# Substitutions in a minibinder against a C40 family peptidase

The target is a C40 family peptidase from Fictibacillus phosphorivorans, possibly just one domain of it.

Target sequence: MFRTNVVDKSLPRTTAAQYEGGTAVVKGKEKMGDLVFFKINGKSISFVGIYLGNEEFAATSKGVRIQSLNTKYWKDRYAGARRYLPQM

Starting binder sequence: SAELRRALAKLREILRRLEKAEPKLSGEERSQARRFIRFLKSVIDYMEKNGEGDDALYRQYLQHILVLAERYIAHVEKKLAEEEAAQ

In silico complex, binder last:
Amino acid sequence: MFRTNVVDKSLPRTTAAQYEGGTAVVKGKEKMGDLVFFKINGKSISFVGIYLGNEEFAATSKGVRIQSLNTKYWKDRYAGARRYLPQM
Amino acid sequence: SAELRRALAKLREILRRLEKAEPKLSGEERSQARRFIRFLKSVIDYMEKNGEGDDALYRQYLQHILVLAERYIAHVEKKLAEEEAAQ
């Protein structure tokens, strides 16, 4: 079961678990569909997006945002990437 | 599984809506929509060929995509509706 019966609007509830799944992706080798992870407060993995190509990722933060990995803000917080769909 | 089939049906509907909306967008927003469309098509194709497997983390990945896609198309459609109302 990949969705609960409880109304759960938060994303990502399981960010830390997703950071441990799939296969590791070297920074700069991200491909479309890879998960990209961030430490917002510098302590733990707390934010995740989906890489779309062109150094951009999509994430839910007060709605949906497509943002650049190349900004200082996201570069400073980048914590890794994981690939779940290797043949994509 | 029934859950995978429901998820794929929802992704296909979102894809259809996004494809309808994309030509009405312009500039960077249109480019972003085209990238998202390519992403959704790739995910749907992958899942149809390979299924979800037994790994809960792959199911969580699909759920993450569903929520993101649902919120993205809602945002795009709201923006277009607001633009049309302003004309």
């Amino acid at each position: 079961m990949f969705r609960t019966n409880v109304v759960d609007k938060s994303l990502p509830r399981t960010t830390a678990a997703q950071y441990e799944g799939g296969t590791a992706v070297v920074k700069g080798k991200e491909k479309m569909g890879d998960l990209v992870f961030f430490k917002i407060n510098g302590k733990s993995i707390s934010f995740v997006g989906i890489y779309l190509g062109n150094e951009e990722f999509a994430a839910t933060s007060k709605g949906v945002r497509i943002q650049s990995l190349n900004t200082k803000y996201w570069k400073d917080r980048y914590a890794g990437a994981r690939r779940y769909l290797p043949q994509m | 599984s029934a859950e995978l089939r429901r998820a794929l049906a929802k992704l296909r509907e979102i894809l259809r809506r996004l494809e309808k909306a994309e030509p009405k967008l312009s500039g960077e927003e249109r480019s972003q929509a085209r990238r998202f469309i390519r992403f959704l098509k790739s995910v749907i194709d992958y899942m149809e060929k390979n299924g979800e497997g037994d790994d809960a983390l792959y199911r969580q990945y699909l759920q993450h995509i569903l929520v993101l896609a649902e919120r993205y198309i809602a945002h795009v459609e709201k923006k277009l509706a607001e633009e049309e109302a302003a004309q």

All structures here, and the effect of every sequence change, come from computed predictions rather than measurements.

## Mutant 1

If a mutant with Tyr46Asp and Ile65Gln were made, would it lose grip on the target?

Prediction: Yes, its grip would loosen greatly.

In the starting design, our first baseline, the binder's Tyr46 (helix 2) rests against target Leu85 and Gln87, while its Ile65 (helix 3) grazes target Ile50. The mutant cannot be placed reliably on the target. Both substitutions put polar groups beside hydrophobic side chains, so either could be responsible.

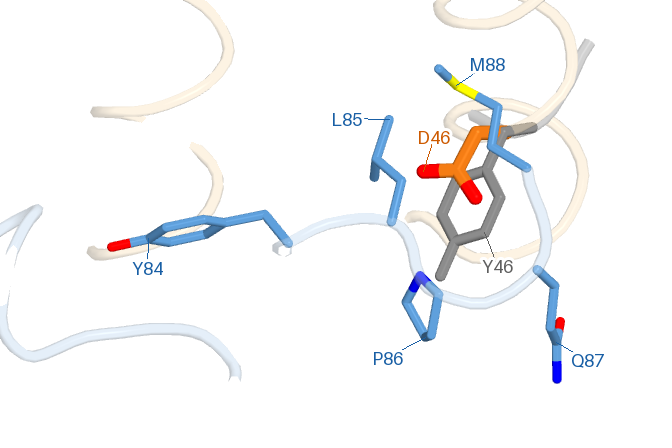
Tyr46Asp overlaid on the baseline pose near target Leu85 and Gln87, with the old side chain gray, the new one orange and target residues blue. These views use one predicted model apiece and draw its polar contacts as dashes; the description keeps to bonds found in a majority of the models.

## Mutant 2

Can the mutant with Glu3Tyr, Glu28Asp and Tyr61Glu out-bind the baseline?

Prediction: No, it falls far short.

The binder's Tyr61 (helix 3) hydrogen-bonds to the backbone of target Gly33 and nestles among target Leu35, Tyr84 and Leu85. Glutamate keeps those three neighbours but loses the bond, and the binder shifts. Neither Tyr3 nor Asp28 engages the target steadily. A charge in this hydrophobic patch is a likely cost, though it is not tested alone.

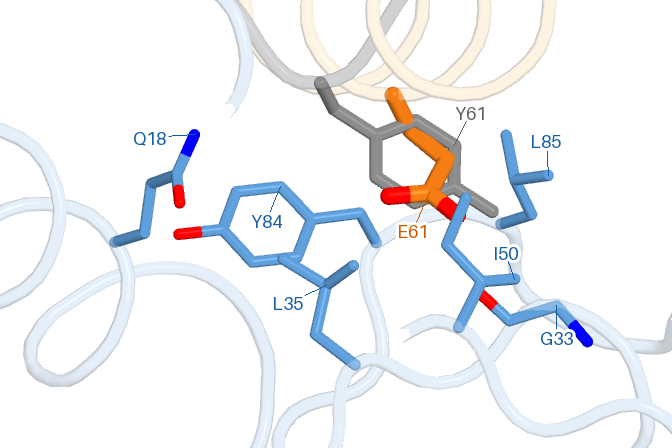
Tyr61Glu with target Gly33, Leu35, Tyr84 and Leu85.

## Mutant 3

Will the target be bound less tightly after Gly53Tyr and Tyr58Ala?

Prediction: No, about equally tightly.

The binder's Tyr58 (helix 3) lies against target Tyr84 and hydrogen-bonds to its backbone. Alanine gives up both interactions, and the new Tyr53, in a binder loop, only brushes that residue. Tyr58 therefore seems dispensable, unless Tyr53 is compensating. The baseline stays.

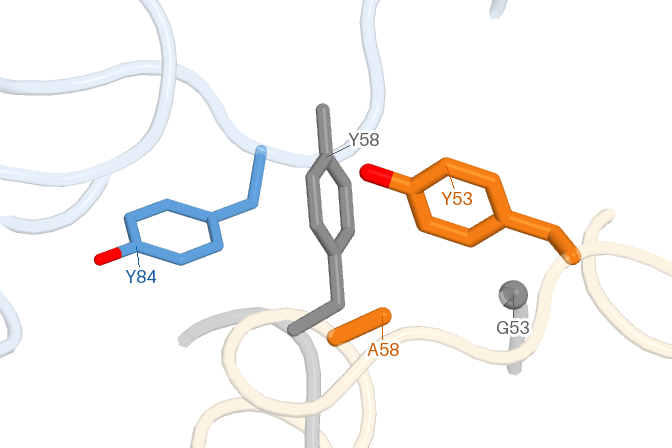
Tyr58Ala and Gly53Tyr beside target Tyr84.

## Mutant 4

Do Leu4Ala and Tyr61Phe reduce the binder's affinity for the target?

Prediction: Yes, affinity seems to decrease sharply.

No dependable binding pose emerges. Phenylalanine keeps the ring at binder position 61 but lacks the hydroxyl, the likely partner of the target's Gly33 backbone. The binder's Leu4 (helix 1) makes no lasting target contact, although shortening it might affect the fold, so the hydroxyl's role remains an inference.

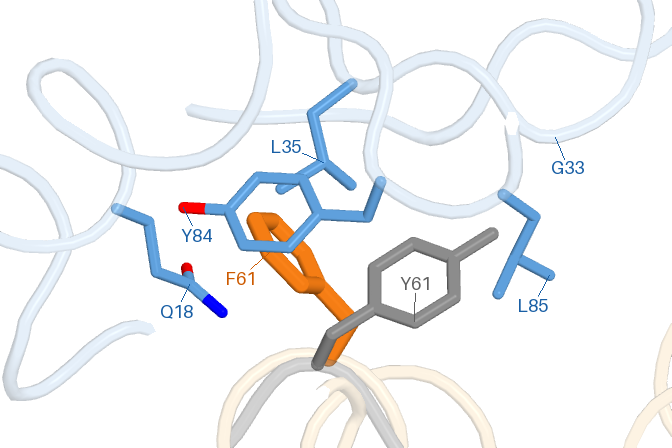
Tyr61Phe overlaid on the baseline pose near target Gly33, Leu35, Tyr84 and Leu85.

## Mutant 5

Tighter or looser binding after Ile65Arg and Arg71Tyr?

Prediction: Much looser.

Both positions are on binder helix 3, where Ile65 skims target Ile50 and Arg71 leans on target Thr60. The mutant has no trustworthy placement. As in mutant 1, a polar residue replaces Ile65, suggesting that this position needs to be hydrophobic. The bulky ring at 71 could also contribute.

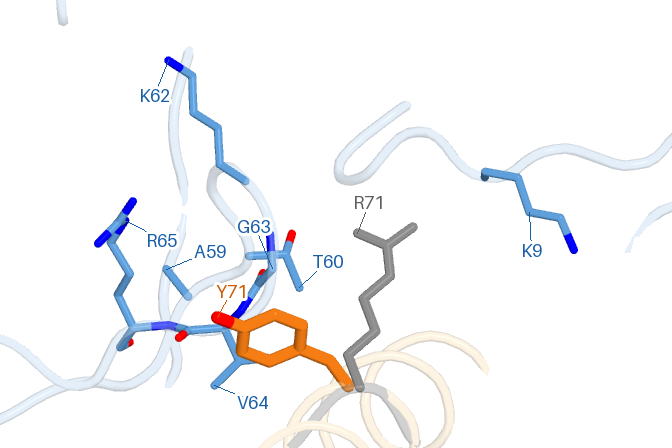
Arg71Tyr overlaid on the baseline pose near target Thr60, Gly63 and Val64.

## Mutant 6

Would Glu3Leu, Leu57Val and Tyr61His disrupt binding to the target?

Prediction: Yes, binding is weakened.

The binder's His61 retains the hydrogen bond to target Gly33 and the contacts with target Leu35, Tyr84 and Leu85, but the pose moves. Binder residue 57 (helix 3) trades target Ala17 for Tyr84, and residue 3 loses its faint touch on target Met1. These contacts do not clearly explain the decline. The smaller, more polar histidine may fill the site less well.

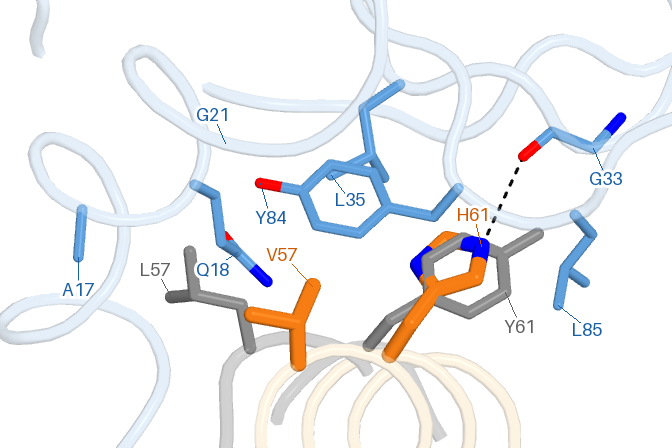
Tyr61His and Leu57Val with target Ala17, Gly33, Leu35, Tyr84 and Leu85.

## Mutant 7

If a mutant with Arg35Phe, Tyr61His and Tyr72Phe were made, would it lose grip on the target?

Prediction: Yes, its grip would loosen drastically.

The binder's Arg35 (helix 2) forms a salt bridge with target Glu56, which phenylalanine cannot do, and its Tyr72 (helix 3) covers target Val64 and Ile66. The mutant's position on the target is uncertain. Losing the salt bridge may compound the change at 61, but the three effects cannot be separated.

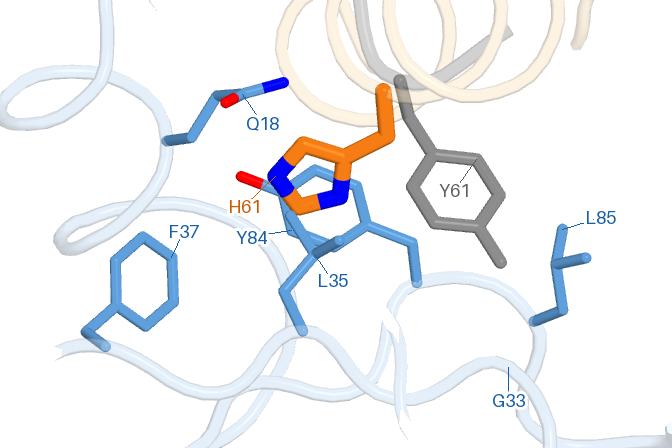
Tyr61His overlaid on the baseline pose near target Gly33, Leu35, Tyr84 and Leu85.

## Mutant 8

Can the mutant with Leu4Met, Val43Phe and Arg71Val out-bind the baseline?

Prediction: No, it roughly ties.

The binder's Met4 stays clear of the target, and its Phe43 (helix 2) meets target Met88 as valine did. Binder residue 71 moves from target Thr60 to Gly63 and Val64. As the pose shifts, the binder's Leu57 gains contacts while its His64 and Leu68 lose some. Arginine at 71 appears replaceable, and the baseline stays.

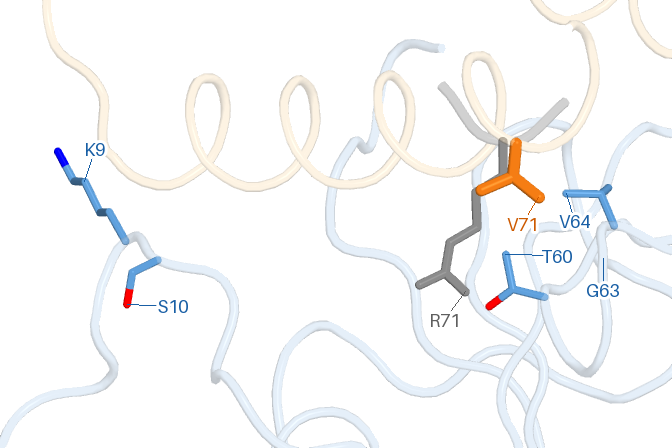
Arg71Val with target Thr60, Gly63 and Val64.

## Mutant 9

Will the target be bound less tightly after Glu3Pro and His64Ser?

Prediction: No, about as tightly as before.

The binder's His64 (helix 3) sits against target Val48 and Ile50. Serine gives up that packing but hydrogen-bonds to target Gln18, and the binder's Ile65 settles against target Ile50. These changes may offset one another. Binder Pro3 has no steady partner, and neither substitution is kept.

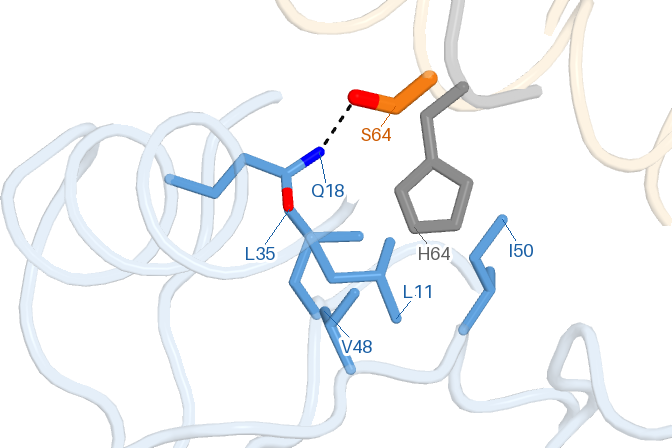
His64Ser with target Gln18, Val48 and Ile50.

## Mutant 10

Do Ser42Leu and Leu57Arg reduce the binder's affinity for the target?

Prediction: No, affinity seems to increase.

Binder residue 57 leaves target Ala17. As arginine, it stretches along target Glu20, Gly21 and Tyr84 and hydrogen-bonds to the Glu20 backbone, which suits a long chain with a polar tip. Binder residue 42 (helix 2) switches from target Met88 to Met32, a good hydrophobic match for leucine. The binder's Arg35 also gains a bond to the backbone of target Leu52. Either substitution could drive the gain, and both enter the new baseline.

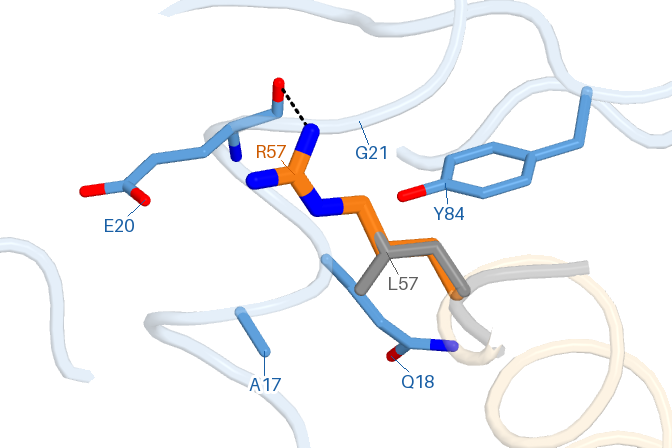
Leu57Arg with target Ala17, Glu20, Gly21 and Tyr84.

## Mutant 11

Tighter or looser binding after Arg35Trp, Arg57Thr and Tyr61Trp?

Prediction: Far looser.

No credible pose is found. Tryptophan at binder position 35 cannot form the salt bridge to target Glu56, threonine at 57 is probably too short to reach target Glu20, and tryptophan at 61 brings extra bulk beside target Leu35, Tyr84 and Leu85. Any of these could matter.

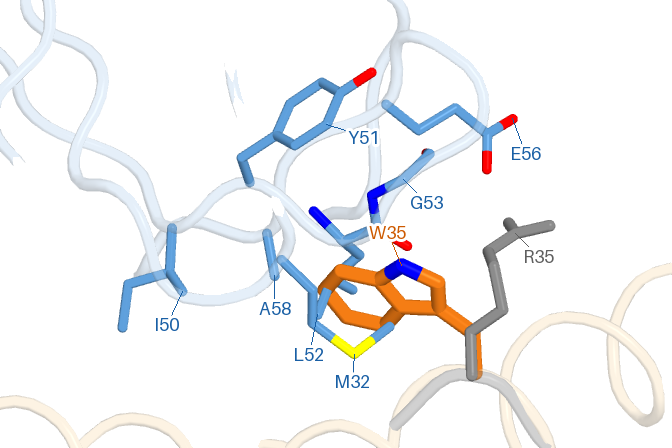
Arg35Trp overlaid on the baseline pose near target Met32, Leu52 and Glu56.

## Mutant 12

Would Tyr61Arg and Tyr72Phe disrupt binding to the target?

Prediction: Yes, binding is severely disrupted.

The mutant lacks a well-defined placement. Binder residue 72, which touches target Val64 in the baseline, loses only a hydroxyl. Residue 61 swaps a ring for a flexible, charged chain at a largely hydrophobic site. That is the likelier cause, although Tyr72Phe also appears in mutant 7 and cannot be cleared.

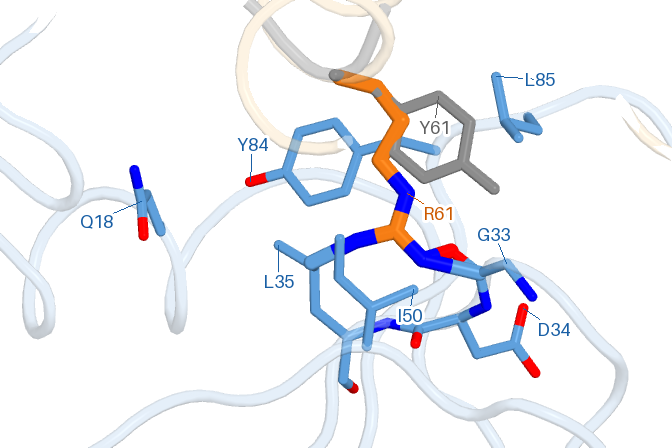
Tyr61Arg with target Gly33, Leu35, Tyr84 and Leu85.

## Mutant 13

If a mutant with Tyr58Ile, Arg71Glu and His75Gln were made, would it lose grip on the target?

Prediction: No, its grip would tighten.

All three lie on binder helix 3. Ile58 keeps contact with target Tyr84 and adds Leu85. Where Arg71 only rested on target Thr60 and Gly63, Glu71 hydrogen-bonds to Thr60 and touches Val64. Gln75 preserves histidine's contact with target Val64 and adds a bond to its backbone. Two new hydrogen bonds and extra hydrophobic packing plausibly explain the gain. The three substitutions join the baseline together.

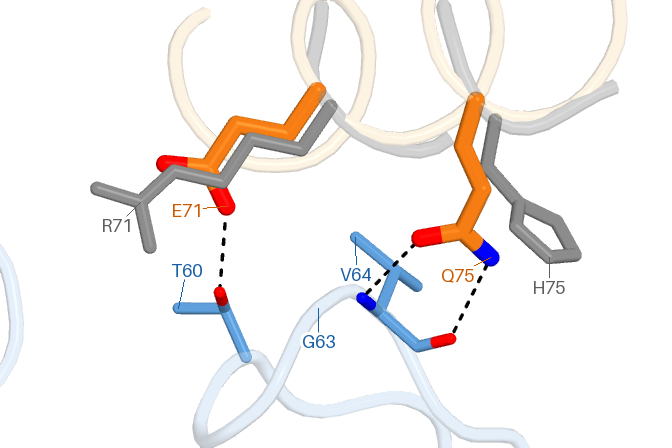
Arg71Glu and His75Gln with target Thr60, Gly63 and Val64.

## Mutant 14

Can the mutant with Gln32Asn, Gln63Gly and Glu70Arg out-bind the baseline?

Prediction: No, the two are about level.

The binder's shorter Asn32 (helix 2) still reaches target Ile66. Binder positions 63 and 70 (helix 3) have no persistent target contact before or after, which may explain their tolerance. A like-charge approach between binder Glu28 and target Glu56 disappears without evident benefit. The baseline stays.

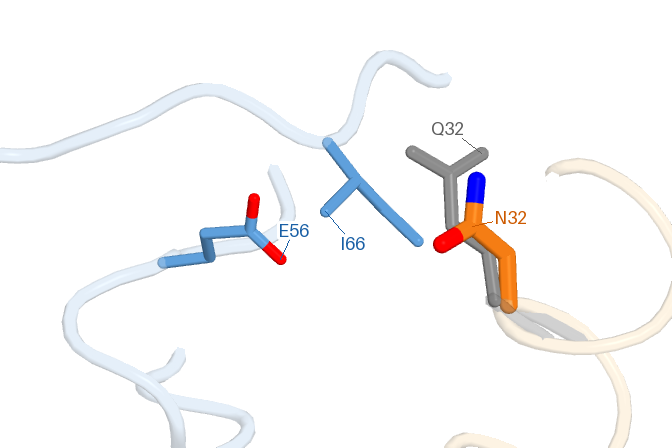
Gln32Asn with target Glu56 and Ile66.

## Mutant 15

Will the target be bound less tightly after Gln32Asn, Glu52Asn and Gln60Asn?

Prediction: No, there is little difference.

The binder's Gln60 (helix 3) hardly reaches target Gln18, whereas Asn60 sits against it and forms a hydrogen bond. Binder Asn32 keeps target Ile66, and loop residue 52 remains unengaged. Meanwhile binder Ile58 loses target Tyr84. An added hydrogen bond does not guarantee a predicted gain, and this mutant is set aside.

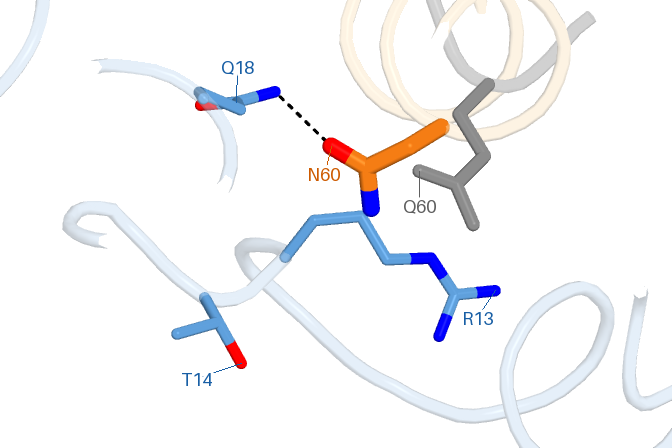
Gln60Asn with target Arg13, Thr14 and Gln18.

## Mutant 16

Do His64Val and Gln75Glu reduce the binder's affinity for the target?

Prediction: Yes, affinity seems to decrease.

The binder's His64 now touches target Leu11 and Val48 and hydrogen-bonds to target Gln18. Valine contacts target Gln18, Leu35 and Val48 but cannot make that bond. Binder Glu75 still bonds to the backbone of target Val64, and new hydrogen bonds appear elsewhere, so the contacts leave the decline unexplained. Valine's poor helix propensity or the added negative charge might contribute.

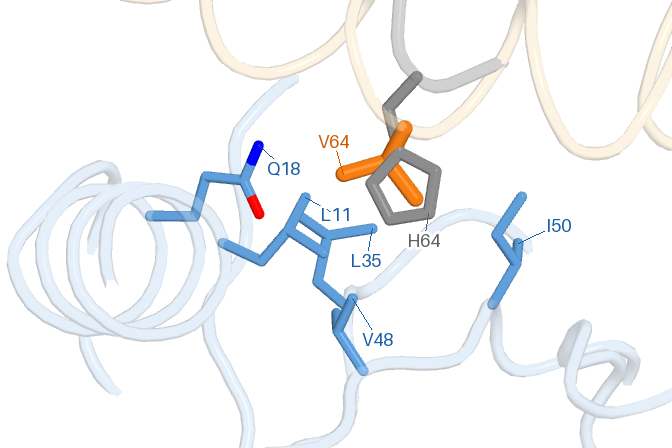
His64Val with target Leu11, Gln18, Leu35 and Val48.

## Mutant 17

Tighter or looser binding after Gln32Asn, Phe39Leu and Gln63Gly?

Prediction: Neither, really.

The substitutions at binder positions 32 and 63 behave as in mutant 14. The binder's Phe39 (helix 2) covers target Met32, Gly33, Ile50 and Leu52, and leucine keeps all but Gly33. Nearby, binder Phe36 gains target Leu52, Ala58 and Val64, perhaps compensating. This patch seems to need hydrophobic bulk more than an aromatic ring at 39. The baseline is unchanged.

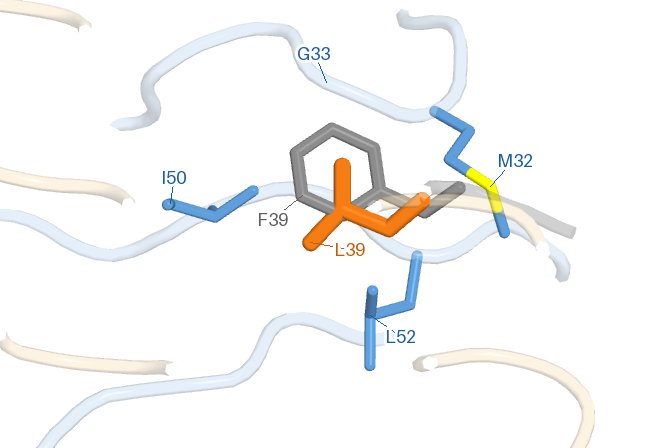
Phe39Leu with target Met32, Gly33, Ile50 and Leu52.

## Mutant 18

Would Tyr46Met, Tyr61Trp and Glu71Gln disrupt binding to the target?

Prediction: Yes, binding is heavily disrupted.

The binder's Met46 still meets target Leu85, and its Trp61 retains tyrosine's partners, including the bond to target Gly33. Binder Gln71 keeps the bond to target Thr60 but leaves Val64, and binder Ile58 loses target Tyr84. These small changes hardly account for so large a drop. The pattern across mutants suggests that the exact shape at 61 matters.

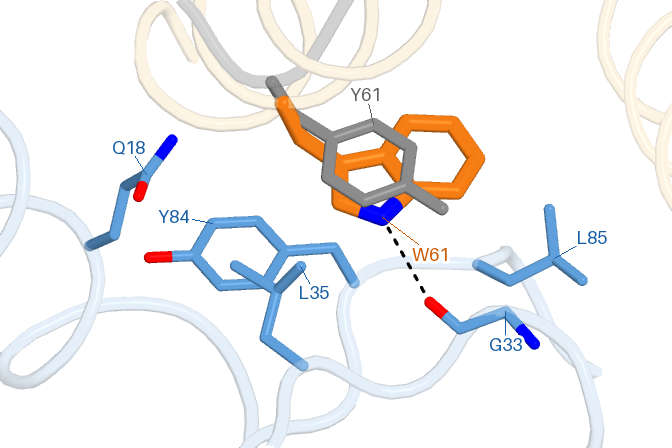
Tyr61Trp with target Gly33, Leu35, Tyr84 and Leu85.

## Mutant 19

If a mutant with His64Phe and Val67Gly were made, would it lose grip on the target?

Prediction: No, its grip would stay about the same.

The binder's Phe64 gives up target Leu11 and the bond to Gln18, but lies against target Leu35, Val48 and Ile50. Glycine at binder position 67 (helix 3) also loses target Leu11. The ring's hydrophobic packing may balance these losses, suggesting that the Gln18 bond is optional. Neither substitution is kept.

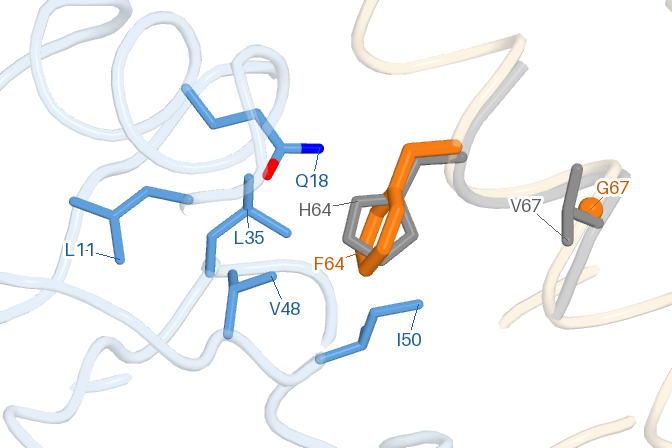
His64Phe and Val67Gly with target Leu11, Gln18, Leu35, Val48 and Ile50.

## What this target wants from a binder

The best design overall is mutant 13, which carries Ser42Leu, Leu57Arg, Tyr58Ile, Arg71Glu and His75Gln. Its interface is modelled with confidence, and it is predicted to bind far better than the starting design.

Final binder sequence: SAELRRALAKLREILRRLEKAEPKLSGEERSQARRFIRFLKLVIDYMEKNGEGDDARIRQYLQHILVLAEEYIAQVEKKLAEEEAAQ

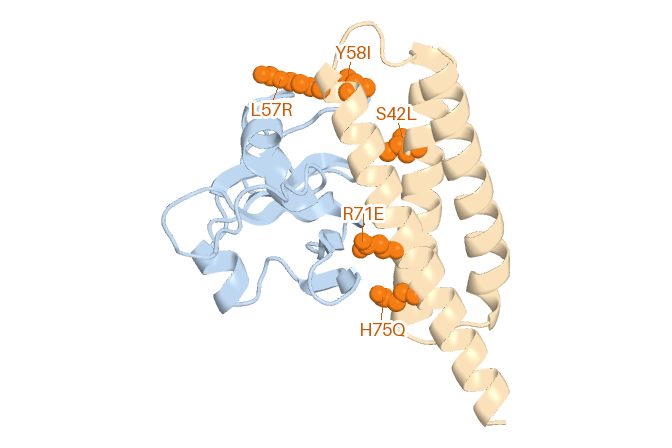
The final complex, with the target pale blue, the binder pale orange and the side chains changed from the start shown as orange spheres.

The predictions favor an interface carried by binder helices 2 and 3, with tyrosine at position 61 bonding to the target's Gly33 backbone amid Leu35, Tyr84 and Leu85. Every mutant that replaces it, with Glu, Phe, His, Trp or Arg, fares worse, though each carries other substitutions too.

Around it, they favor hydrophobic binder residues: Phe or Leu at 39 and Leu at 42 against target Met32, Ile58 against target Tyr84 and Leu85, and Ile65 against target Ile50. The binder's Leu68, never varied, covers target Ile50, Ala58, Ala59 and Val64.

At the edges, they favor polar binder residues with a partner in reach: Arg35 for target Glu56, Glu71 for target Thr60 and Gln75 for the backbone of target Val64, along with the long Arg57 beside target Gly21 and Tyr84. Binder positions 32, 63 and 70 appear tolerant, and 64 accepts Ser or Phe in the combinations tried.

The predictions argue against replacing the binder's Tyr61 and, less firmly, against polar residues at 65, aspartate at 46, aromatics at 35 and the pairing of Val64 with Glu75.